Point mutations in a minibinder against undecaprenyl-diphosphate phosphatase

The target was undecaprenyl-diphosphate phosphatase from Ferrimonas.

Target sequence: MWQRMDHWDRELMTRLQRLPAPTLWRPTARWVSLSGDGAGYLLFALLLAELGGARGQQFLLAGLAAYALELPTYWLLKNTLKRARPCHNMGGVVAVVDPHDKFSLPSGHTAAAFLFATLLAWYWPPLMPLAYGWATLVGVSRVLLGVHYPGDIVAGASLGLWAGHMGLYWIH

Starting minibinder: SKRRLIAALLRYQAEQTEIFMRELEELEREKEEAPEDDGETIEKIEERRHKLAVAYLYGIYVNFVLIVIIELN

Backbone model:
């Protein structure tokens, strides 16, 4: 099962690396990935807590509870599975950005993005398509940047979705 | 109802996560108790960690698929 998932991930990465390098998609993937960086989530949550009344404060509390669950789980998986990243494991795959750590699975950007999107969809339901669409693009951007396999994205999304719903469950 | 089923799946996954964390802690204690120069025992502990993490990862994927199926129906 693990080897079968790894085989499909390698095949997809190989096909993606053979695509012509169009002028726009690499800078676009880099910008999309940057929008999923962690410092912005905390600043946005603090801003909502100041400006959004009780709803914004609940958003911050649910987010803190969710990240308290997501981060230890993410760290344990990453450091127990120790999956090599495509840029370190596959010839011809070049990392467009420097990853923060050695290990690929799960994708931290994707987990954080899906957690955040889950909270947005709960507190502001009309944002649901935009929030999950953005989170999906963050995950895809990590694959395009050469630092994650598609399986890492699915695992990250699953973890973020679960942790986000758990945080909401604990607060409500 | 859909909400009750999803909540049950969330609780089930939370229980599996707690079991996973406890079992990893037990393996770490076994590693600390192992003789300092017993590389064979340490390698077996690390293999058990990997198998445990793969099984947990499978549970995450299954839980995710089930939640998506419930939402679509």
């Amino acid at each position: 099962m693990w080897q079968r998932m790894d085989h499909w991930d390698r095949e997809l990465m190989t096909r993606l690396q053979r695509l012509p390098a169009p002028t726009l998609w690499r800078p676009t993937a880099r910008w999309v990935s940057l929008s999923g960086d962690g410092a912005g989530y905390l600043l946005f949550a603090l801003l909502l807590a100041e400006l959004g009344g009780a709803r914004g404060q609940q958003f911050l509390l649910a987010g803190l509870a969710a990240y308290a669950l997501e981060l230890p789980t993410y760290w344990l998986l990453k450091n127990t599975l120790k999956r090599a990243r495509p840029c370190h494991n596959m010839g011809g795959v070049v990392a467009v950005v420097d990853p923060h750590d050695k290990f690929s699975l799960p994708s931290g950007h994707t987990a954080a993005a899906f957690l955040f999107a889950t909270l947005l969809a709960w507190y502001w339901p009309p944002l649901m398509p935009l929030a999950y669409g953005w989170a999906t693009l963050v995950g895809v951007s990590r694959v395009l940047l050469g630092v994650h396999y598609p399986g890492d994205i699915v695992a990250g999304a699953s973890l973020g979705l679960w942790a986000g719903h758990m945080g909401l469950y604990w607060i409500h | 109802s859909k909400r009750r089923l999803i909540a049950a799946l969330l609780r089930y996954q939370a229980e599996q996560t707690e079991i996973f964390m406890r079992e990893l802690e037990e393996l770490e204690r076994e590693k600390e108790e192992a003789p300092e120069d017993d590389g064979e025992t340490i390698e077996k502990i690390e293999e058990r960690r990997h198998k445990l993490a793969v099984a947990y990862l499978y549970g995450i994927y299954v839980n995710f698929v089930l939640i998506v199926i419930i939402e679509l129906n």

All the structures and outcomes described here were predicted by a model, and none was measured in an experiment.

1. With p.Val54Gln, in helix 2 of the binder, predicted affinity rose sharply over the starting sequence. The model had been unable to place the starting binder reliably, but it now gave a defined complex, with Gln54 lying against target Trp2. Glutamine reaches further than valine and can rest along an indole ring while leaving its amide exposed. It is also more comfortable in a helix than a beta-branched residue. Either property may have helped, though there was no dependable earlier structure to compare. This design became the parent sequence.

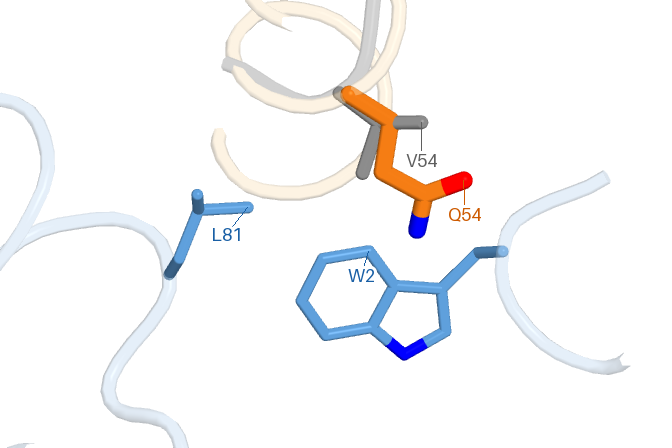
The p.Val54Gln site beside target Trp2 and Leu81, with the old side chain in gray, the new one in orange and target residues in blue. These views use one predicted model apiece and draw its polar contacts as dashes; a bond that most other predictions lack is treated as absent in the text.

2. The helix 2 mutation p.Tyr58Ala made the design far less likely to bind, by the model. In the parent sequence, Tyr58 rested against Met1, in a loop at the target's N terminus, whereas the alanine variant had no reliable binding mode. An aromatic ring offers a broad surface to a flexible methionine, and a methyl group probably could not cover the same ground. Tyr58 was kept.

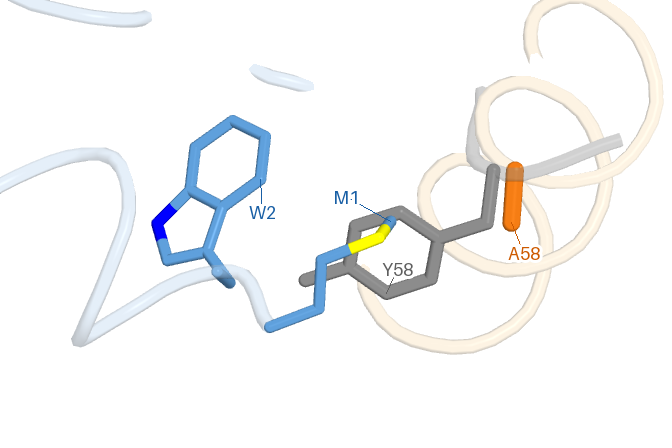
Close-up of p.Tyr58Ala with target Met1 and Trp2.

3. Predicted affinity fell steeply with p.Arg3Glu, near the beginning of helix 1. Arg3 had no consistent contact with the target, so the contacts did not explain why the model could no longer place the binder. The mutation reversed a charge, and an indirect effect of losing arginine was possible but unproven. The parent sequence stayed as it was.

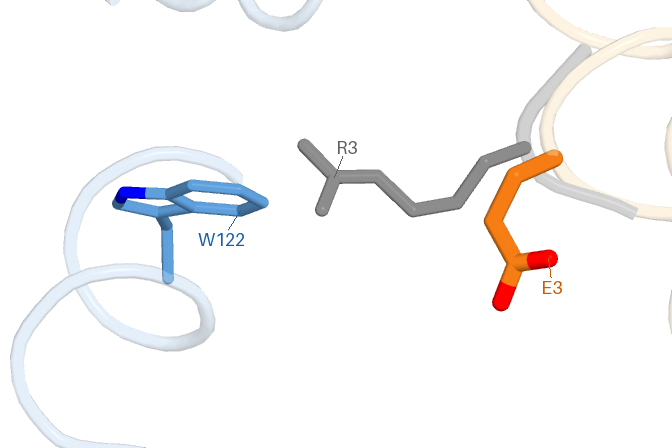
The p.Arg3Glu mutation, shown with target Trp122.

4. For p.Tyr61Glu, in helix 2, predicted affinity was much lower. Tyr61 had lain against target Met5, Val154 and Ala155 and formed a hydrogen bond to the backbone of target Gly151. With glutamate, no well-defined complex emerged. Tyrosine suits such a site because it combines a ring for nonpolar neighbours with a hydroxyl that can donate a hydrogen bond. A carboxylate offers neither and would presumably be costly to bury there. The mutation was dropped.

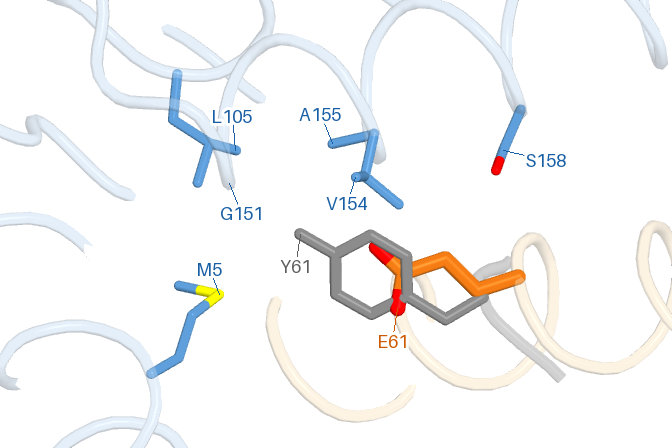
The site of p.Tyr61Glu among target Met5, Leu105, Gly151, Val154, Ala155 and Ser158.

5. The design carrying p.Tyr56Trp, also in helix 2, was much less likely to bind than the parent sequence, according to the model. Tyr56 had sat against Thr73 and Leu77, about a turn apart on a target helix, while the tryptophan variant's position on the target was uncertain. Keeping an aromatic ring was not enough. The larger indole may have fitted poorly in a space suited to tyrosine's shape, and Tyr56 was retained.

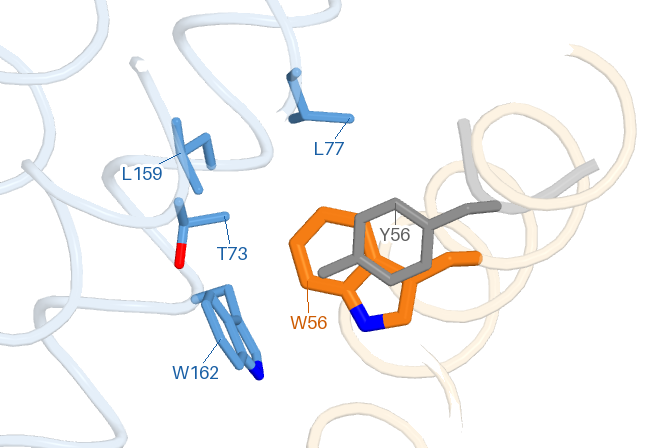
View of p.Tyr56Trp with target Thr73, Leu77, Leu159 and Trp162.

6. Back in helix 1, p.Arg3Trp caused a large fall in predicted affinity. As with glutamate at this position, the model failed to settle on a complex, although Arg3 had no lasting target contact to lose. An acidic residue and a bulky aromatic one had now fared alike, which suggested that the loss of arginine mattered more than what replaced it. The contacts offered no mechanism, and Arg3 stayed.

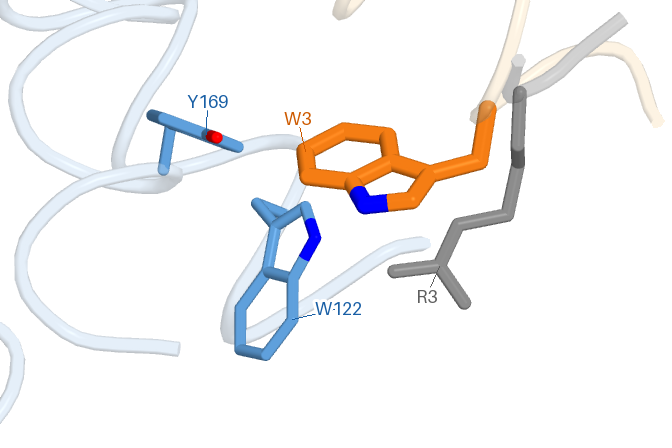
The p.Arg3Trp mutation, shown with target Trp122 and Tyr169.

7. By the model, p.Gln13Val in helix 1 left the design far less likely to bind. Gln13 had leaned on Trp162, in a target helix, and the valine variant could not be positioned with any certainty. A more hydrophobic residue is not automatically a better partner for tryptophan. Valine is shorter, branches close to the backbone and lacks the amide, so it may have been unable to meet the ring as glutamine did. It was not carried forward.

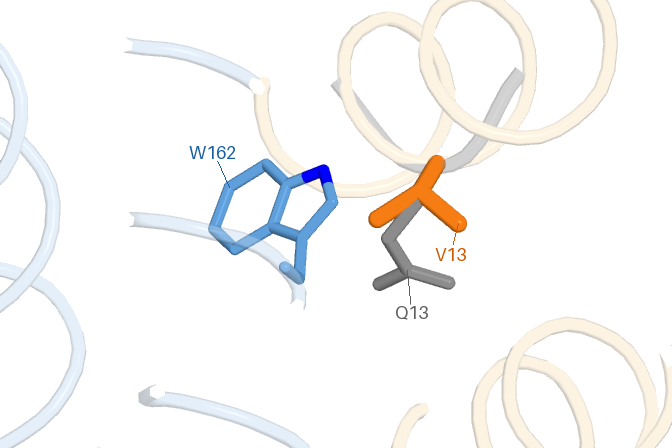
The p.Gln13Val variant laid onto the pose of the parent sequence, with target Trp162.

8. Predicted affinity was far lower with p.Tyr58Gln in helix 2. The parent's contact between Tyr58 and target Met1 again gave way to an ill-defined complex. Glutamine retains more length than alanine, yet it did not stand in for tyrosine either. Together, the two designs suggested that this position needed the broad ring, although neither separated the ring's contribution from the hydroxyl's. The parent sequence was unchanged.

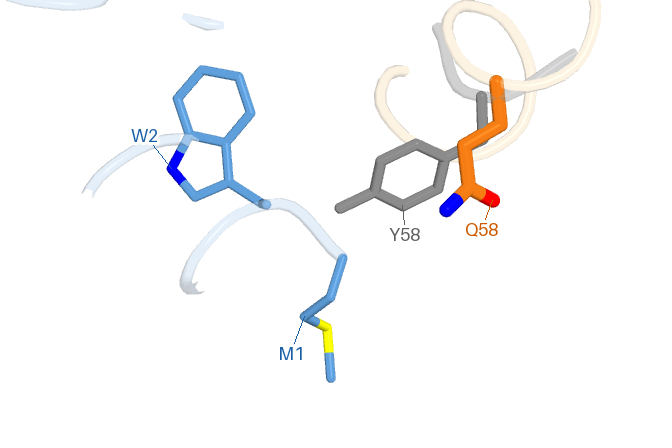
Close-up of p.Tyr58Gln with target Met1 and Trp2.

9. The helix 1 mutation p.Gln13Trp lowered predicted affinity greatly. Where Gln13 had touched target Trp162, a second indole might in principle have stacked, but the model found no convincing arrangement of the two chains. Both a small and a large hydrophobic replacement had now done badly, so glutamine's particular mix of reach, flexibility and polarity seemed to matter. Gln13 remained.

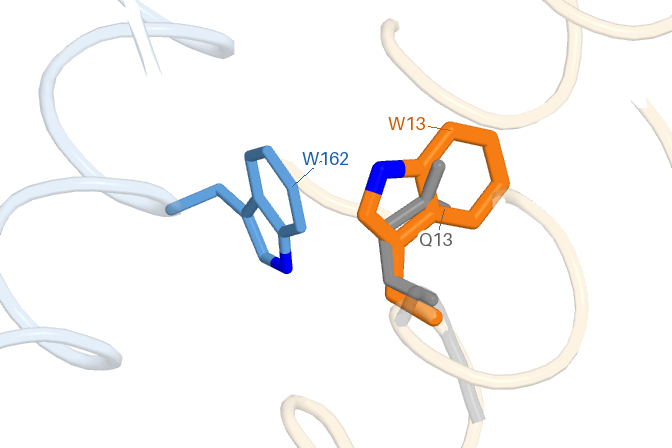
The site of p.Gln13Trp with target Trp162.

10. With p.Leu10Val, in helix 1, predicted affinity was much higher. Leu10 had contacted target Trp162, His165 and Met166, with a hydrogen bond from its backbone to Trp162. Val10 kept all of these and also reached target Tyr169. Elsewhere, binder Ala7 met target Tyr169, binder Ala14 met target Trp162, and binder Met21 met target Pro72, while binder Arg11 lost both its hydrogen bond and its packing with Tyr169. A plausible reading was that the shorter side chain let helix 1 settle more snugly along the target, outweighing the lost arginine interaction. This design, carrying both Val10 and Gln54, became the parent sequence.

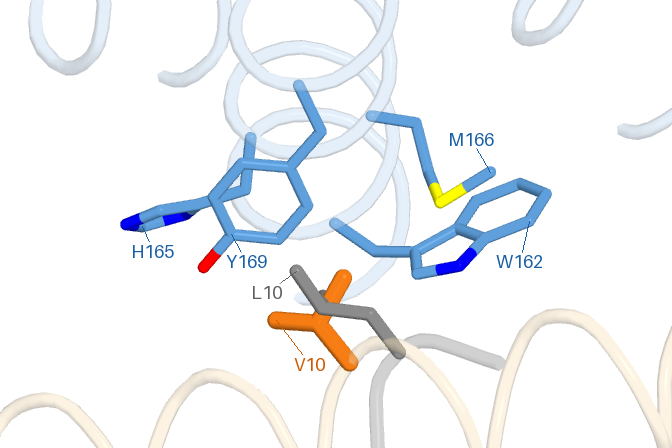
View of p.Leu10Val with target Trp162, His165, Met166 and Tyr169.

11. Against the new parent sequence, p.Phe64Leu in helix 2 brought a large drop in predicted affinity. Phe64 had spanned Val154, Ala157, Ser158 and Leu161 along a target helix, but Leu64 reached only Ser158 and Leu161. Other contacts disappeared too: binder Ala7 with target Tyr169, binder Met21 with target Pro72, and binder Ile67 with target Leu161. Leucine preserved the hydrophobic character but apparently filled too little of the site, and the distant losses hinted that the phenyl ring helped seat both binder helices. Phe64 was kept.

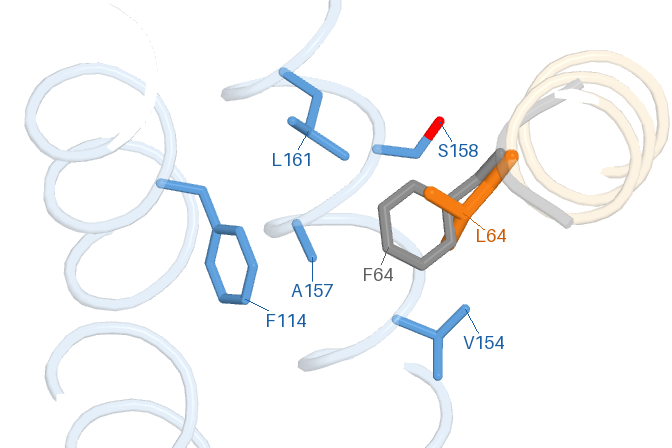
The site of p.Phe64Leu among target Phe114, Val154, Ala157, Ser158 and Leu161.

12. Near the end of helix 2, p.Glu71Lys left predicted affinity essentially unchanged. Glu71 had only grazed Met128, in a target helix, and Lys71 made fuller contact with it, perhaps through its longer hydrocarbon stem. Neither that contact nor the reversed charge produced a clear net effect, as might be expected at the edge of an interface. The parent sequence kept Glu71.

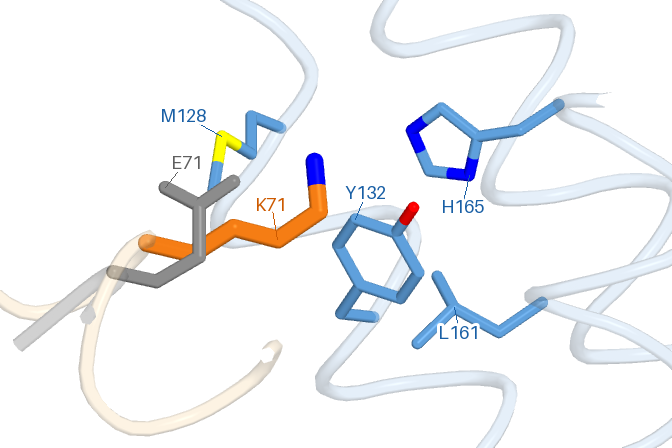
Close-up of p.Glu71Lys with target Met128, Tyr132, Leu161 and His165.

13. The design with p.Ile67Val in helix 2 was about as likely to bind as the parent sequence, by the model. Both isoleucine and valine lay against target Leu161, and in the variant binder Phe64 also touched target Phe114. The two side chains are beta-branched and differ by one carbon, which seemed dispensable for this contact. The extra Phe64 contact brought no evident benefit, and Ile67 was retained.

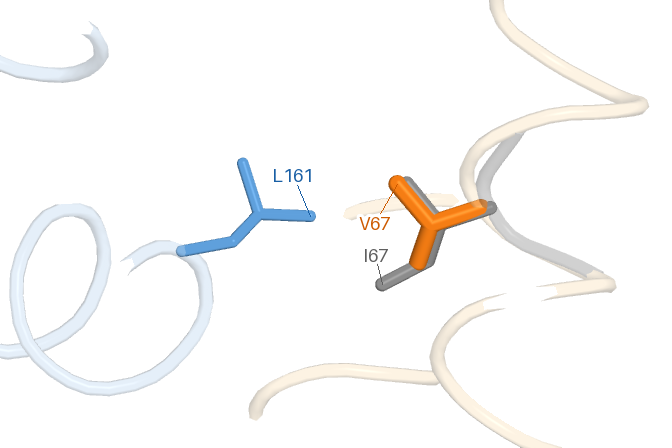
The p.Ile67Val mutation, shown with target Leu161.

14. Predicted affinity fell with p.Tyr56Ile in helix 2. Tyr56 had covered target Thr73 and Leu77, whereas Ile56 held only Leu77. Binder Leu57 gained a contact with that same leucine, and binder Phe20 lost one. In helix 1, Val10 parted from target Tyr169 and Ala14 from target Trp162, while Arg11 recovered its hydrogen bond and packing with target Tyr169. This partly reversed the rearrangement seen with p.Leu10Val. Since the larger tryptophan had also done poorly, tyrosine's size and shape probably helped set how the binder lay on the target. The mutation was not kept.

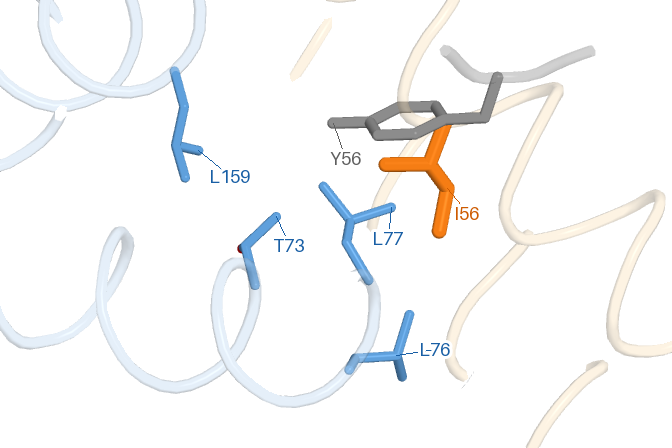
View of p.Tyr56Ile with target Thr73, Leu76, Leu77 and Leu159.

15. After p.Ile60Asn, in helix 2, the model rated the design far less likely to bind. Ile60 had nestled against target Ser158 and Leu159, with its backbone hydrogen-bonded to Ser158, but the asparagine variant gave no trustworthy complex. Asparagine probably removed useful nonpolar surface and put an amide where it was hard to satisfy. Its weaker preference for helices may have added to the cost. The parent sequence kept Ile60.

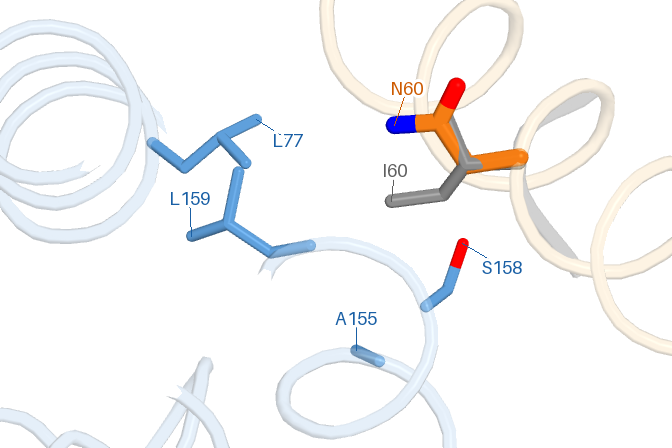
The site of p.Ile60Asn among target Leu77, Ala155, Ser158 and Leu159.

The best sequence overall was design 10, which combined p.Val54Gln with p.Leu10Val. Its predicted affinity was far higher than that of the starting sequence, and its interface was modelled with confidence.

Final sequence: SKRRLIAALVRYQAEQTEIFMRELEELEREKEEAPEDDGETIEKIEERRHKLAQAYLYGIYVNFVLIVIIELN

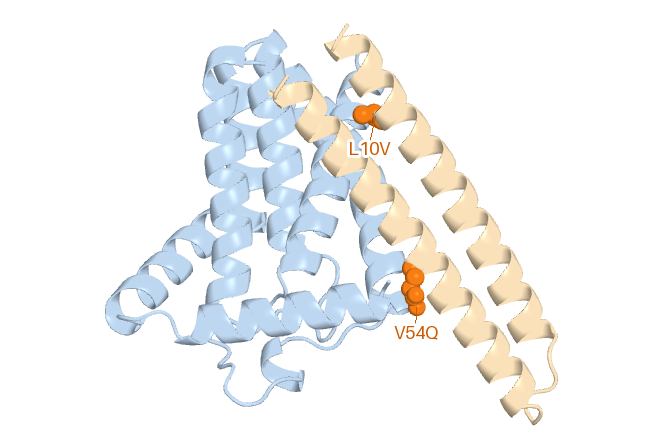
The whole final complex, with the target in pale blue, the binder in pale orange and the side chains that differ from the start, Val10 and Gln54, as orange spheres.

For this target, the predictions favored two binder helices fitted closely to a mostly nonpolar surface. On helix 1, that meant a compact valine at position 10 against target Trp162, His165, Met166 and Tyr169, and glutamine at position 13 against Trp162. Binder Ala7, Ala14 and Thr17 lined the same target helix, while Phe20, Met21 and Leu24 met the target stretch from Pro72 to Leu77, although none of those positions was varied.

On helix 2, the predictions favored glutamine over valine at position 54, beside target Trp2, and a hydrophobic isoleucine at position 60, against target Ser158 and Leu159. They also favored specific aromatic residues: Tyr56 on target Thr73 and Leu77, Tyr58 on target Met1, Tyr61 with its hydrogen bond to target Gly151, and Phe64 across the target stretch from Val154 to Leu161. Binder position 67 tolerated valine and position 71 tolerated lysine, with no clear gain from either.

By the model, the changes to avoid in the binder were shrinking those aromatic residues, enlarging Tyr56, exchanging Gln13 for a hydrophobic residue, and putting a small polar or charged side chain at position 60 or 61. The predictions also favored leaving binder Arg3 alone, even though it made no steady contact with the target.